The binder covers the face of a sheet, a neighbouring helix and nearby loops on its target, the UPF0250 protein C8D91_1698 from Pseudomonadota. This surface mixes hydrophobic side chains with positively charged ones.

Target sequence: MIEMTDDIKEPNGFEFPCEYPVKAMGPNTDEFVKKITELVRQHAPEVSSNSVHSRVSSTGKYISVTVLVYAHSRNHLINIYQDLRADKEVVWTL

Starting antibody Fv: VH: QVQLVQSGAEVKKPGSSVKVSCKASGYDDVTYDIHWVRQAPGQGLEWMGWIDIDIGVKQYNEKFKGRVTITADKSTSTAYMELSSLRSEDTAVYYCAREVFGLDYWGQGTTVTVSS VL: DIQMTQSPSSLSASVGDRVTITCKASQNIDRQLAWYQQKPGKAPKSLISSATTLQSGVPSRFSGSGSGTDFTLTISSLQPEDFATYFCQQGYLPPYTFGQGTKVEIK

Predicted structure:
Amino acid sequence: MIEMTDDIKEPNGFEFPCEYPVKAMGPNTDEFVKKITELVRQHAPEVSSNSVHSRVSSTGKYISVTVLVYAHSRNHLINIYQDLRADKEVVWTL
Amino acid sequence: QVQLVQSGAEVKKPGSSVKVSCKASGYDDVTYDIHWVRQAPGQGLEWMGWIDIDIGVKQYNEKFKGRVTITADKSTSTAYMELSSLRSEDTAVYYCAREVFGLDYWGQGTTVTVSS
Amino acid sequence: DIQMTQSPSSLSASVGDRVTITCKASQNIDRQLAWYQQKPGKAPKSLISSATTLQSGVPSRFSGSGSGTDFTLTISSLQPEDFATYFCQQGYLPPYTFGQGTKVEIK
């Protein structure tokens, strides 16, 4: 059996740099959305309002905030997630 | 209530492609993240990737990058997973699952059999 | 990749027994851990998210504990419907890997 291994660029983990959707969930407040955006922007200064999407839970209790970042390395992402997960209001990340 | 309904079983030859659909209904929550997970016979669970069907952002397990394509149709609340260049070891049940604080609802699974 | 290792791979127990299943992550995953139950021929069913949060409709005999690298699923009093395979999954960094599973069998 040959090959299915053509010369396609395959898949040994992330190819950096890349666009990466960082997602955090927490209380449904404007302050939370701004806080998540700013925490991410400290590591990814290119982040703008166009990079941020949010959605509110059906009960109105929670919001998910997705921030599209241009990730330079695995450590770049780890640093972002460390700051997000250190925040007391962040309930879940993806 | 939430339901994830997947397309039916497929029998495929090596080297071909398969596209599995996952239609979400009764959906009413904070995320529209659909994950794809497969399980080979007698084996554990293997995460393949996810898509947010509302905004189209996605991630792949690097193991499958280049062979897997995950897409969504927001207007029908349907996610799709296409796996190309099929091999016999791709024989598995393919599940879609919704992410809201973990994978809280799962589709019924789609059996894909790859044989010559 | 973050490796998730479950112990034991299988166990035999009687109705009424207290059952403990462990899941160890190869690195810190904070509390980004979920537990699932799977019966033969069926899709997995969510039990616990965020290491300790019981999912809606899951009986209170199920509980989860742990953070960092060491996590435990406990069934306080095993019932006939609890004979299944249990999986953990980390949600810390992709790929979002599963443990290899723990089969709980009737003694």

Numbering is sequential along each chain. All structures and binding outcomes here are computed by a model, and none is measured in the laboratory.

What happens with light-chain p.Leu33Phe, where the leucine only grazes target Trp92? Predicted binding is essentially unchanged, so the starting design remains the running best. Phenylalanine grazes the same tryptophan, which suggests the position is too peripheral for a larger ring to add much.

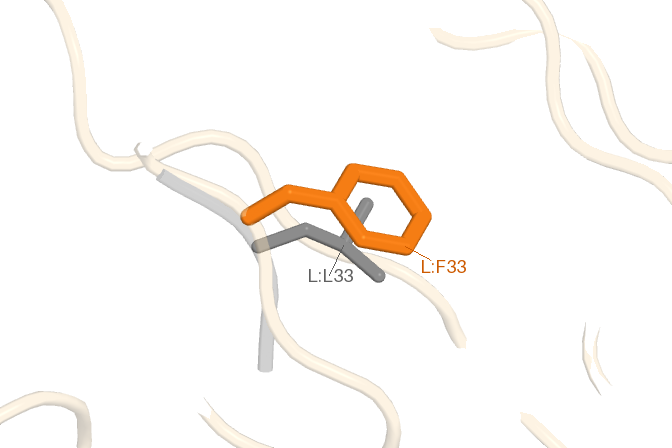
Light-chain p.Leu33Phe has no target residue near enough to draw; close-ups show old side chains in gray, new ones in orange and target residues in blue. The close-ups each come from a single predicted structure, whose polar contacts are dashed; the description keeps to bonds found in a majority of the models.

Heavy-chain Val30, in CDR-H1, lies against target Met25, Ser57, Tyr62, Ile63 and Ser64, with a backbone hydrogen bond to Ser64. How does p.Val30Tyr fare? It is computed to be neutral and is set aside. Tyrosine touches target Val56 and Ser57, while heavy-chain Thr31 leaves target Met25 and heavy-chain Trp50 reaches target Lys23. The gains and losses may cancel.

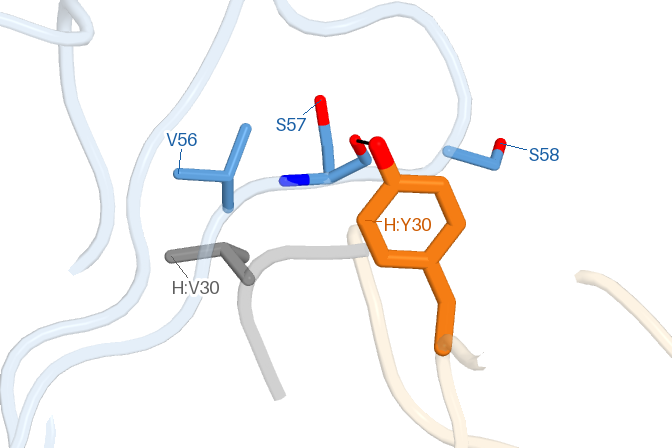
Heavy-chain p.Val30Tyr is shown with target Val56, Ser57 and Ser58.

What about heavy-chain p.Tyr32Pro/p.Asp33Asn with light-chain p.Asp30Ser? Heavy-chain Tyr32 rests on target Arg55, heavy-chain Asp33 forms a salt bridge with target Lys23, and light-chain Asp30 skims target Arg85. The candidate is a poorer predicted binder, and its placement is uncertain. Neutralizing the lysine's partner or constraining CDR-H1 with proline could each be responsible.

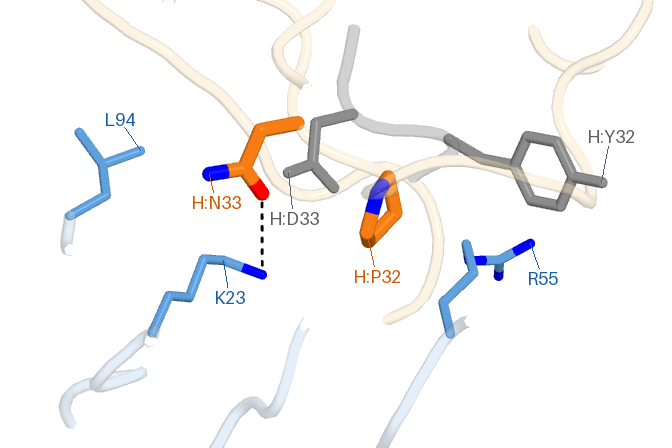
Heavy-chain p.Tyr32Pro/p.Asp33Asn appears with target Lys23, Arg55 and Leu94.

Heavy-chain Phe101, in CDR-H3, touches target Met25, Tyr62, Val91 and Trp92. Light-chain Pro94, in CDR-L3, meets target Phe14 and Tyr20, while light-chain Thr53 has no lasting contact. What comes of heavy-chain p.Phe101Tyr with light-chain p.Thr53Asn/p.Pro94Ala? This candidate is a far better predicted binder and becomes the running best, carrying all three mutations forward.

Heavy-chain Tyr101 rests on target Trp92, and light-chain Asn53 makes no steady contact. Light-chain Ala94 touches target Tyr20 and hydrogen-bonds to it through the backbone, perhaps because alanine has the amide hydrogen that proline lacks. In the heavy chain, Asp29 gains a hydrogen bond to the backbone of target Thr59, Asp33 and Trp50 settle against target Lys23, and Val30 withdraws from target Ser57, Ile63 and Ser64. No single mutation can take the credit.

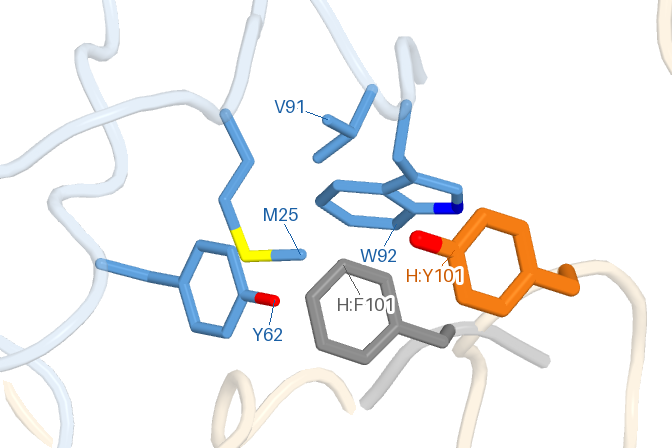
Heavy-chain p.Phe101Tyr is drawn with target Met25, Tyr62, Val91 and Trp92.

How does the running best respond to heavy-chain p.Asp52Gly/p.Val100Leu with light-chain p.Tyr96Arg? Heavy-chain Asp52 forms salt bridges with target Lys23 and Arg55, heavy-chain Val100 brushes target Trp92, and light-chain Tyr96 lies against target Leu94. The combination is computed to be strongly unfavorable and yields no reliable arrangement. Removing an acid and adding an arginine probably suits this basic patch poorly.

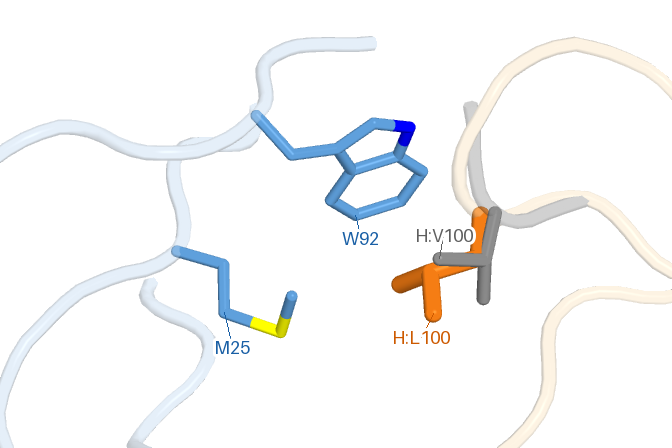
Heavy-chain p.Val100Leu is shown with target Met25 and Trp92.

And if that same CDR-H2 aspartate changes alone, through heavy-chain p.Asp52Trp? The result is a much poorer predicted binder, with no trustworthy contacts to inspect. Tryptophan cannot form salt bridges with target Lys23 and Arg55 and may crowd them. The loss of negative charge, shared with the glycine candidate, is the simplest explanation for both.

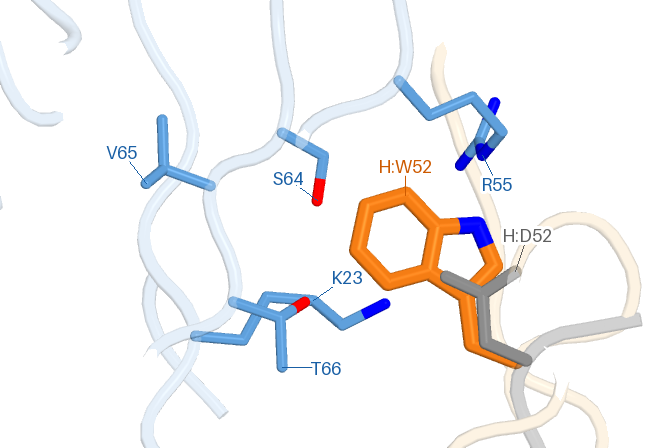
Heavy-chain p.Asp52Trp appears with target Lys23, Arg55 and Ser64 through Thr66.

Heavy-chain Asp29 hydrogen-bonds to target Ser57 and Thr59, heavy-chain Lys58 just reaches target Pro21, and light-chain Tyr96 contacts target Leu94. What follows from heavy-chain p.Asp29His/p.Lys58Phe with light-chain p.Tyr96Trp? These mutations are computed to be very unfavorable, leaving the binder's position unresolved. Histidine may suit the target loop's hydroxyl groups less well than aspartate, or tryptophan may be too bulky, but the effects cannot be separated here.

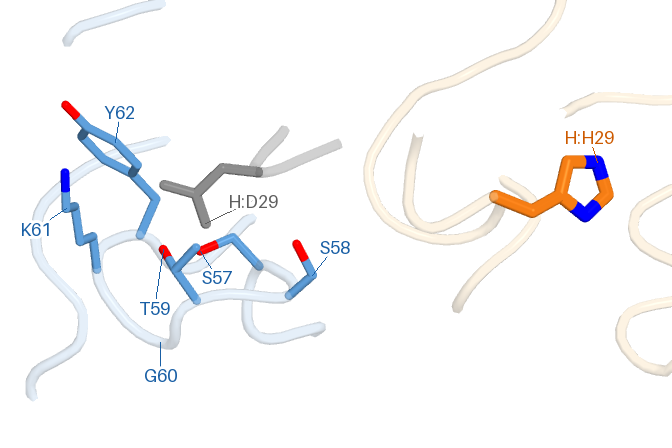
Heavy-chain p.Asp29His is drawn with target Ser57 through Tyr62.

What is the effect of heavy-chain p.Ile55Val/p.Val57Ala with light-chain p.Pro95Leu? Heavy-chain Ile55 touches target His53, heavy-chain Val57 sits against target Pro21, Thr66 and Leu68, and light-chain Pro95 meets target Phe14. The candidate is a far poorer predicted binder and cannot be placed with confidence. Shorter CDR-H2 side chains may leave gaps over the sheet, and replacing the proline may reshape CDR-L3.

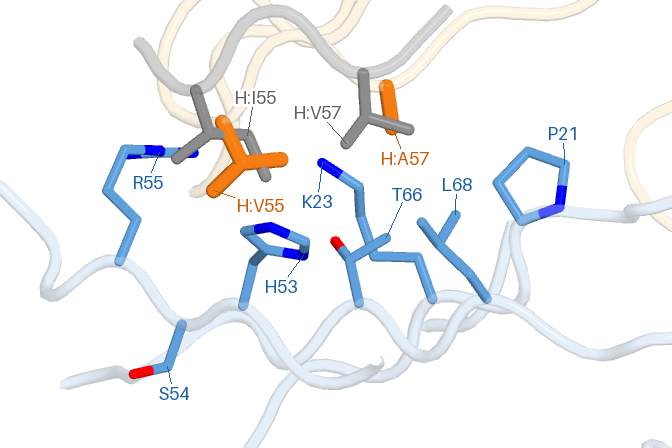
Heavy-chain p.Ile55Val/p.Val57Ala is shown with target residues including Pro21, His53, Thr66 and Leu68.

Heavy-chain Asp54 pairs with target Arg55, and heavy-chain Gln59 lies along target Tyr20 and Pro21. Light-chain Tyr92 touches target Ile78, and its backbone hydrogen-bonds to target Arg85. Where does heavy-chain p.Asp54Gln/p.Gln59Tyr with light-chain p.Tyr92Leu lead? It is computed to be highly unfavorable, with no dependable complex. A lost salt bridge is one plausible cause, and altered packing at the other sites is another.

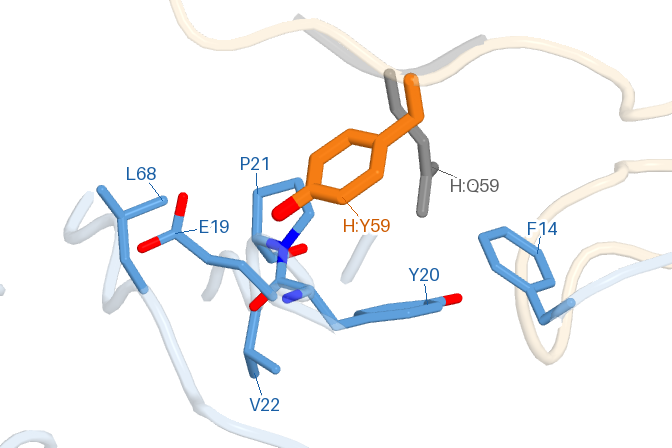
Heavy-chain p.Gln59Tyr appears with target residues including Phe14, Tyr20 and Pro21.

How about heavy-chain p.Tyr27Trp, which enlarges a CDR-H1 ring resting on target Thr59? Predicted binding stays about level, and the mutation is not kept. Tryptophan finds no steady partner, and heavy-chain Asp29 loses its hydrogen bond to the backbone of target Thr59. Those particular contacts seem dispensable.

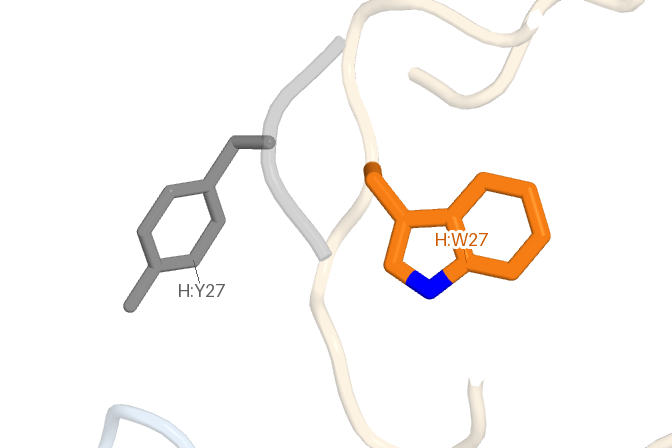
Heavy-chain p.Tyr27Trp is shown with no target residue in drawing range.

What does heavy-chain p.Lys58Phe do alone, given that the lysine only skims target Pro21? It gives a poorer predicted binder. Phenylalanine skims the same proline, but contacts shift elsewhere. Heavy-chain Gln59 and Tyr101 and light-chain Gly91 gain interactions with target Tyr20, Met25 and Arg85, respectively. Packing is lost between heavy-chain Val57 and target Thr66 and between light-chain Ala94 and target Tyr20, as is heavy-chain Asp29's bond to the target backbone. These mixed changes do not clearly explain the decline.

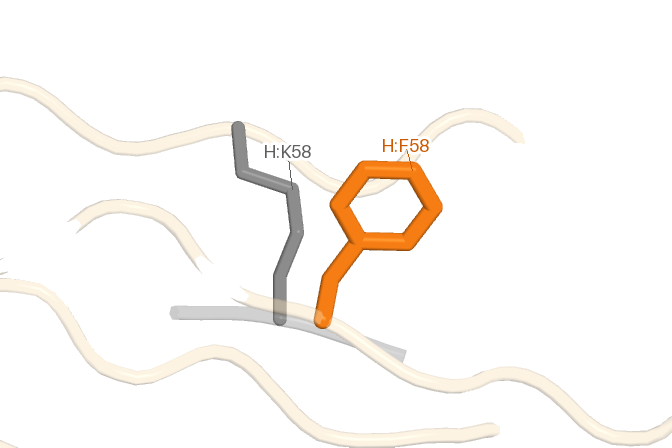
Heavy-chain p.Lys58Phe appears with no target residue near enough to draw.

Heavy-chain Gly102, in CDR-H3, has no persistent contact with the target. What does p.Gly102Trp bring? The mutation is computed to be favorable and joins the running best. Tryptophan has no persistent contact either, so the interface does not explain the gain. Replacing a flexible glycine might steady the loop.

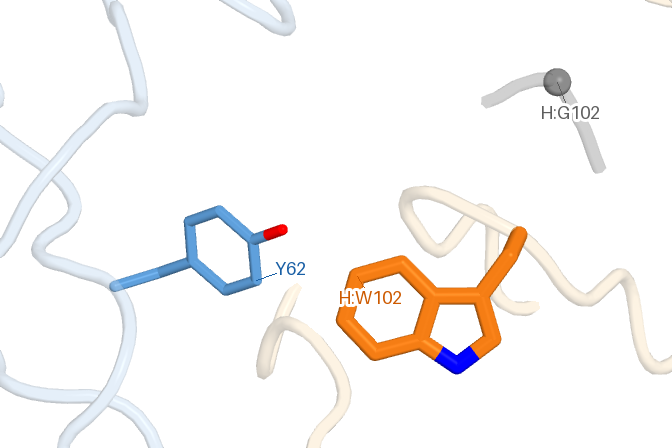
Heavy-chain p.Gly102Trp is drawn with target Tyr62.

What if heavy-chain Trp50, which spans target Pro21, Lys23 and Leu94, undergoes p.Trp50Thr? This candidate is a much poorer predicted binder, without a well-defined position on the target. Threonine is probably too small to replace a ring that covers both hydrophobic residues and the lysine's hydrocarbon stem.

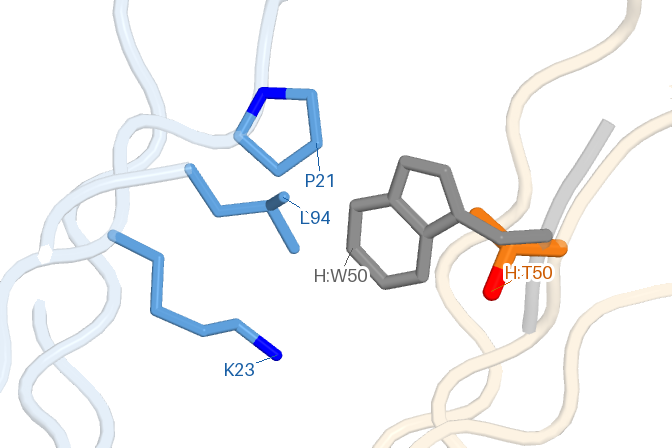
Heavy-chain p.Trp50Thr is shown with target Pro21, Lys23 and Leu94.

Heavy-chain Asp29 hydrogen-bonds to target Ser57 and Thr59. At the helix, light-chain Gln32 touches target Arg85, and light-chain Leu93 nestles among target Leu77, Ile78 and Tyr81. How does heavy-chain p.Asp29Leu with light-chain p.Gln32Glu/p.Leu93Asp turn out? It is computed to be sharply unfavorable, and its contacts are uncertain. Leucine's side chain cannot supply the loop hydrogen bonds, and aspartate likely pays a price for facing a hydrophobic patch, so either could contribute.

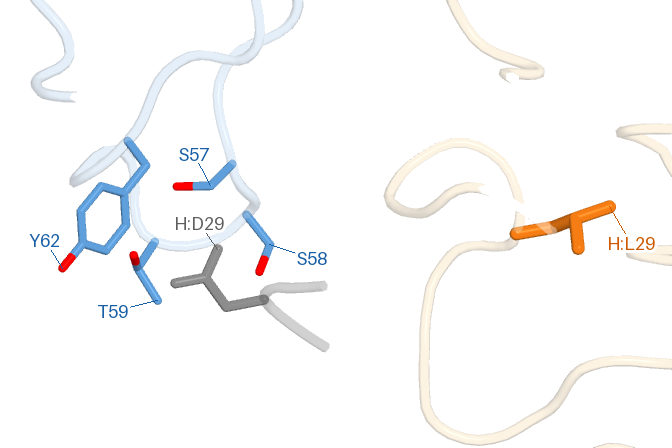
Heavy-chain p.Asp29Leu appears with target Ser57, Ser58, Thr59 and Tyr62.

What results from heavy-chain p.Asp33Leu with light-chain p.Gly91Ser/p.Tyr96Asn? The aspartate forms a salt bridge with target Lys23, the glycine grazes target Arg85, and the tyrosine leans on target Leu94. The candidate is a far poorer predicted binder, with no convincing placement. Losing the charge pair, the aromatic packing or both could account for this.

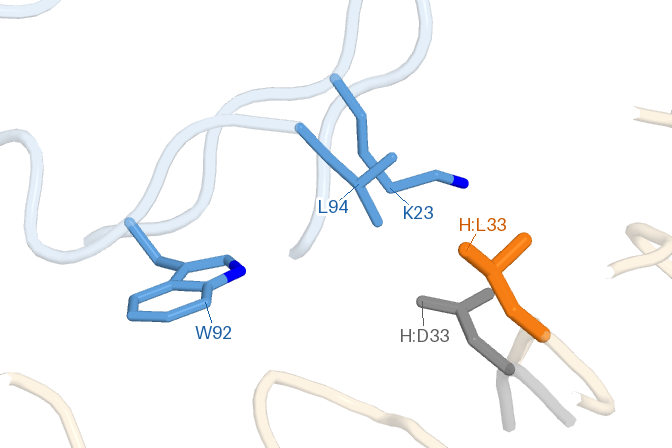
Heavy-chain p.Asp33Leu is drawn with target Lys23, Trp92 and Leu94.

The best design overall carries heavy-chain p.Phe101Tyr/p.Gly102Trp and light-chain p.Thr53Asn/p.Pro94Ala. It is a far better predicted binder than the start, although its interface is modelled with only moderate confidence.

Final sequence: VH: QVQLVQSGAEVKKPGSSVKVSCKASGYDDVTYDIHWVRQAPGQGLEWMGWIDIDIGVKQYNEKFKGRVTITADKSTSTAYMELSSLRSEDTAVYYCAREVYWLDYWGQGTTVTVSS VL: DIQMTQSPSSLSASVGDRVTITCKASQNIDRQLAWYQQKPGKAPKSLISSATNLQSGVPSRFSGSGSGTDFTLTISSLQPEDFATYFCQQGYLAPYTFGQGTKVEIK

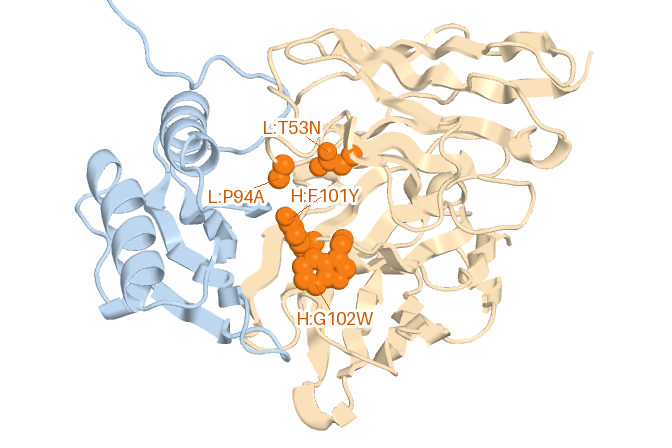
The final complex shows the target in pale blue, the binder in pale orange and side chains that differ from the start as orange spheres.

Against this target, the predictions favor acidic side chains around its Lys23 and Arg55, with hydrophobic packing alongside. Single mutations give the clearest evidence, supporting heavy-chain Asp52 opposite target Lys23 and the broad ring of heavy-chain Trp50 over target Pro21, Lys23 and Leu94.

Combined mutations suggest, less firmly, keeping heavy-chain Asp33 and Asp54 at the basic patch, Asp29 as a hydrogen-bond acceptor for the target loop, and branched Ile55 and Val57 on the sheet. In the light chain, they point to hydrophobic Leu93 on the helix and aromatic Tyr96 on target Leu94. Light-chain Ala94, with its backbone hydrogen bond, is favored as a set with light-chain Asn53 and heavy-chain Tyr101, while heavy-chain Trp102 adds a predicted gain without steady contact.

Larger rings at heavy-chain positions 27 and 30 or light-chain position 33 make little computed difference. The predictions argue against phenylalanine at heavy-chain position 58, removing the interface aspartates, shrinking the side chains that cover the sheet, and placing charge against the helix's hydrophobic face.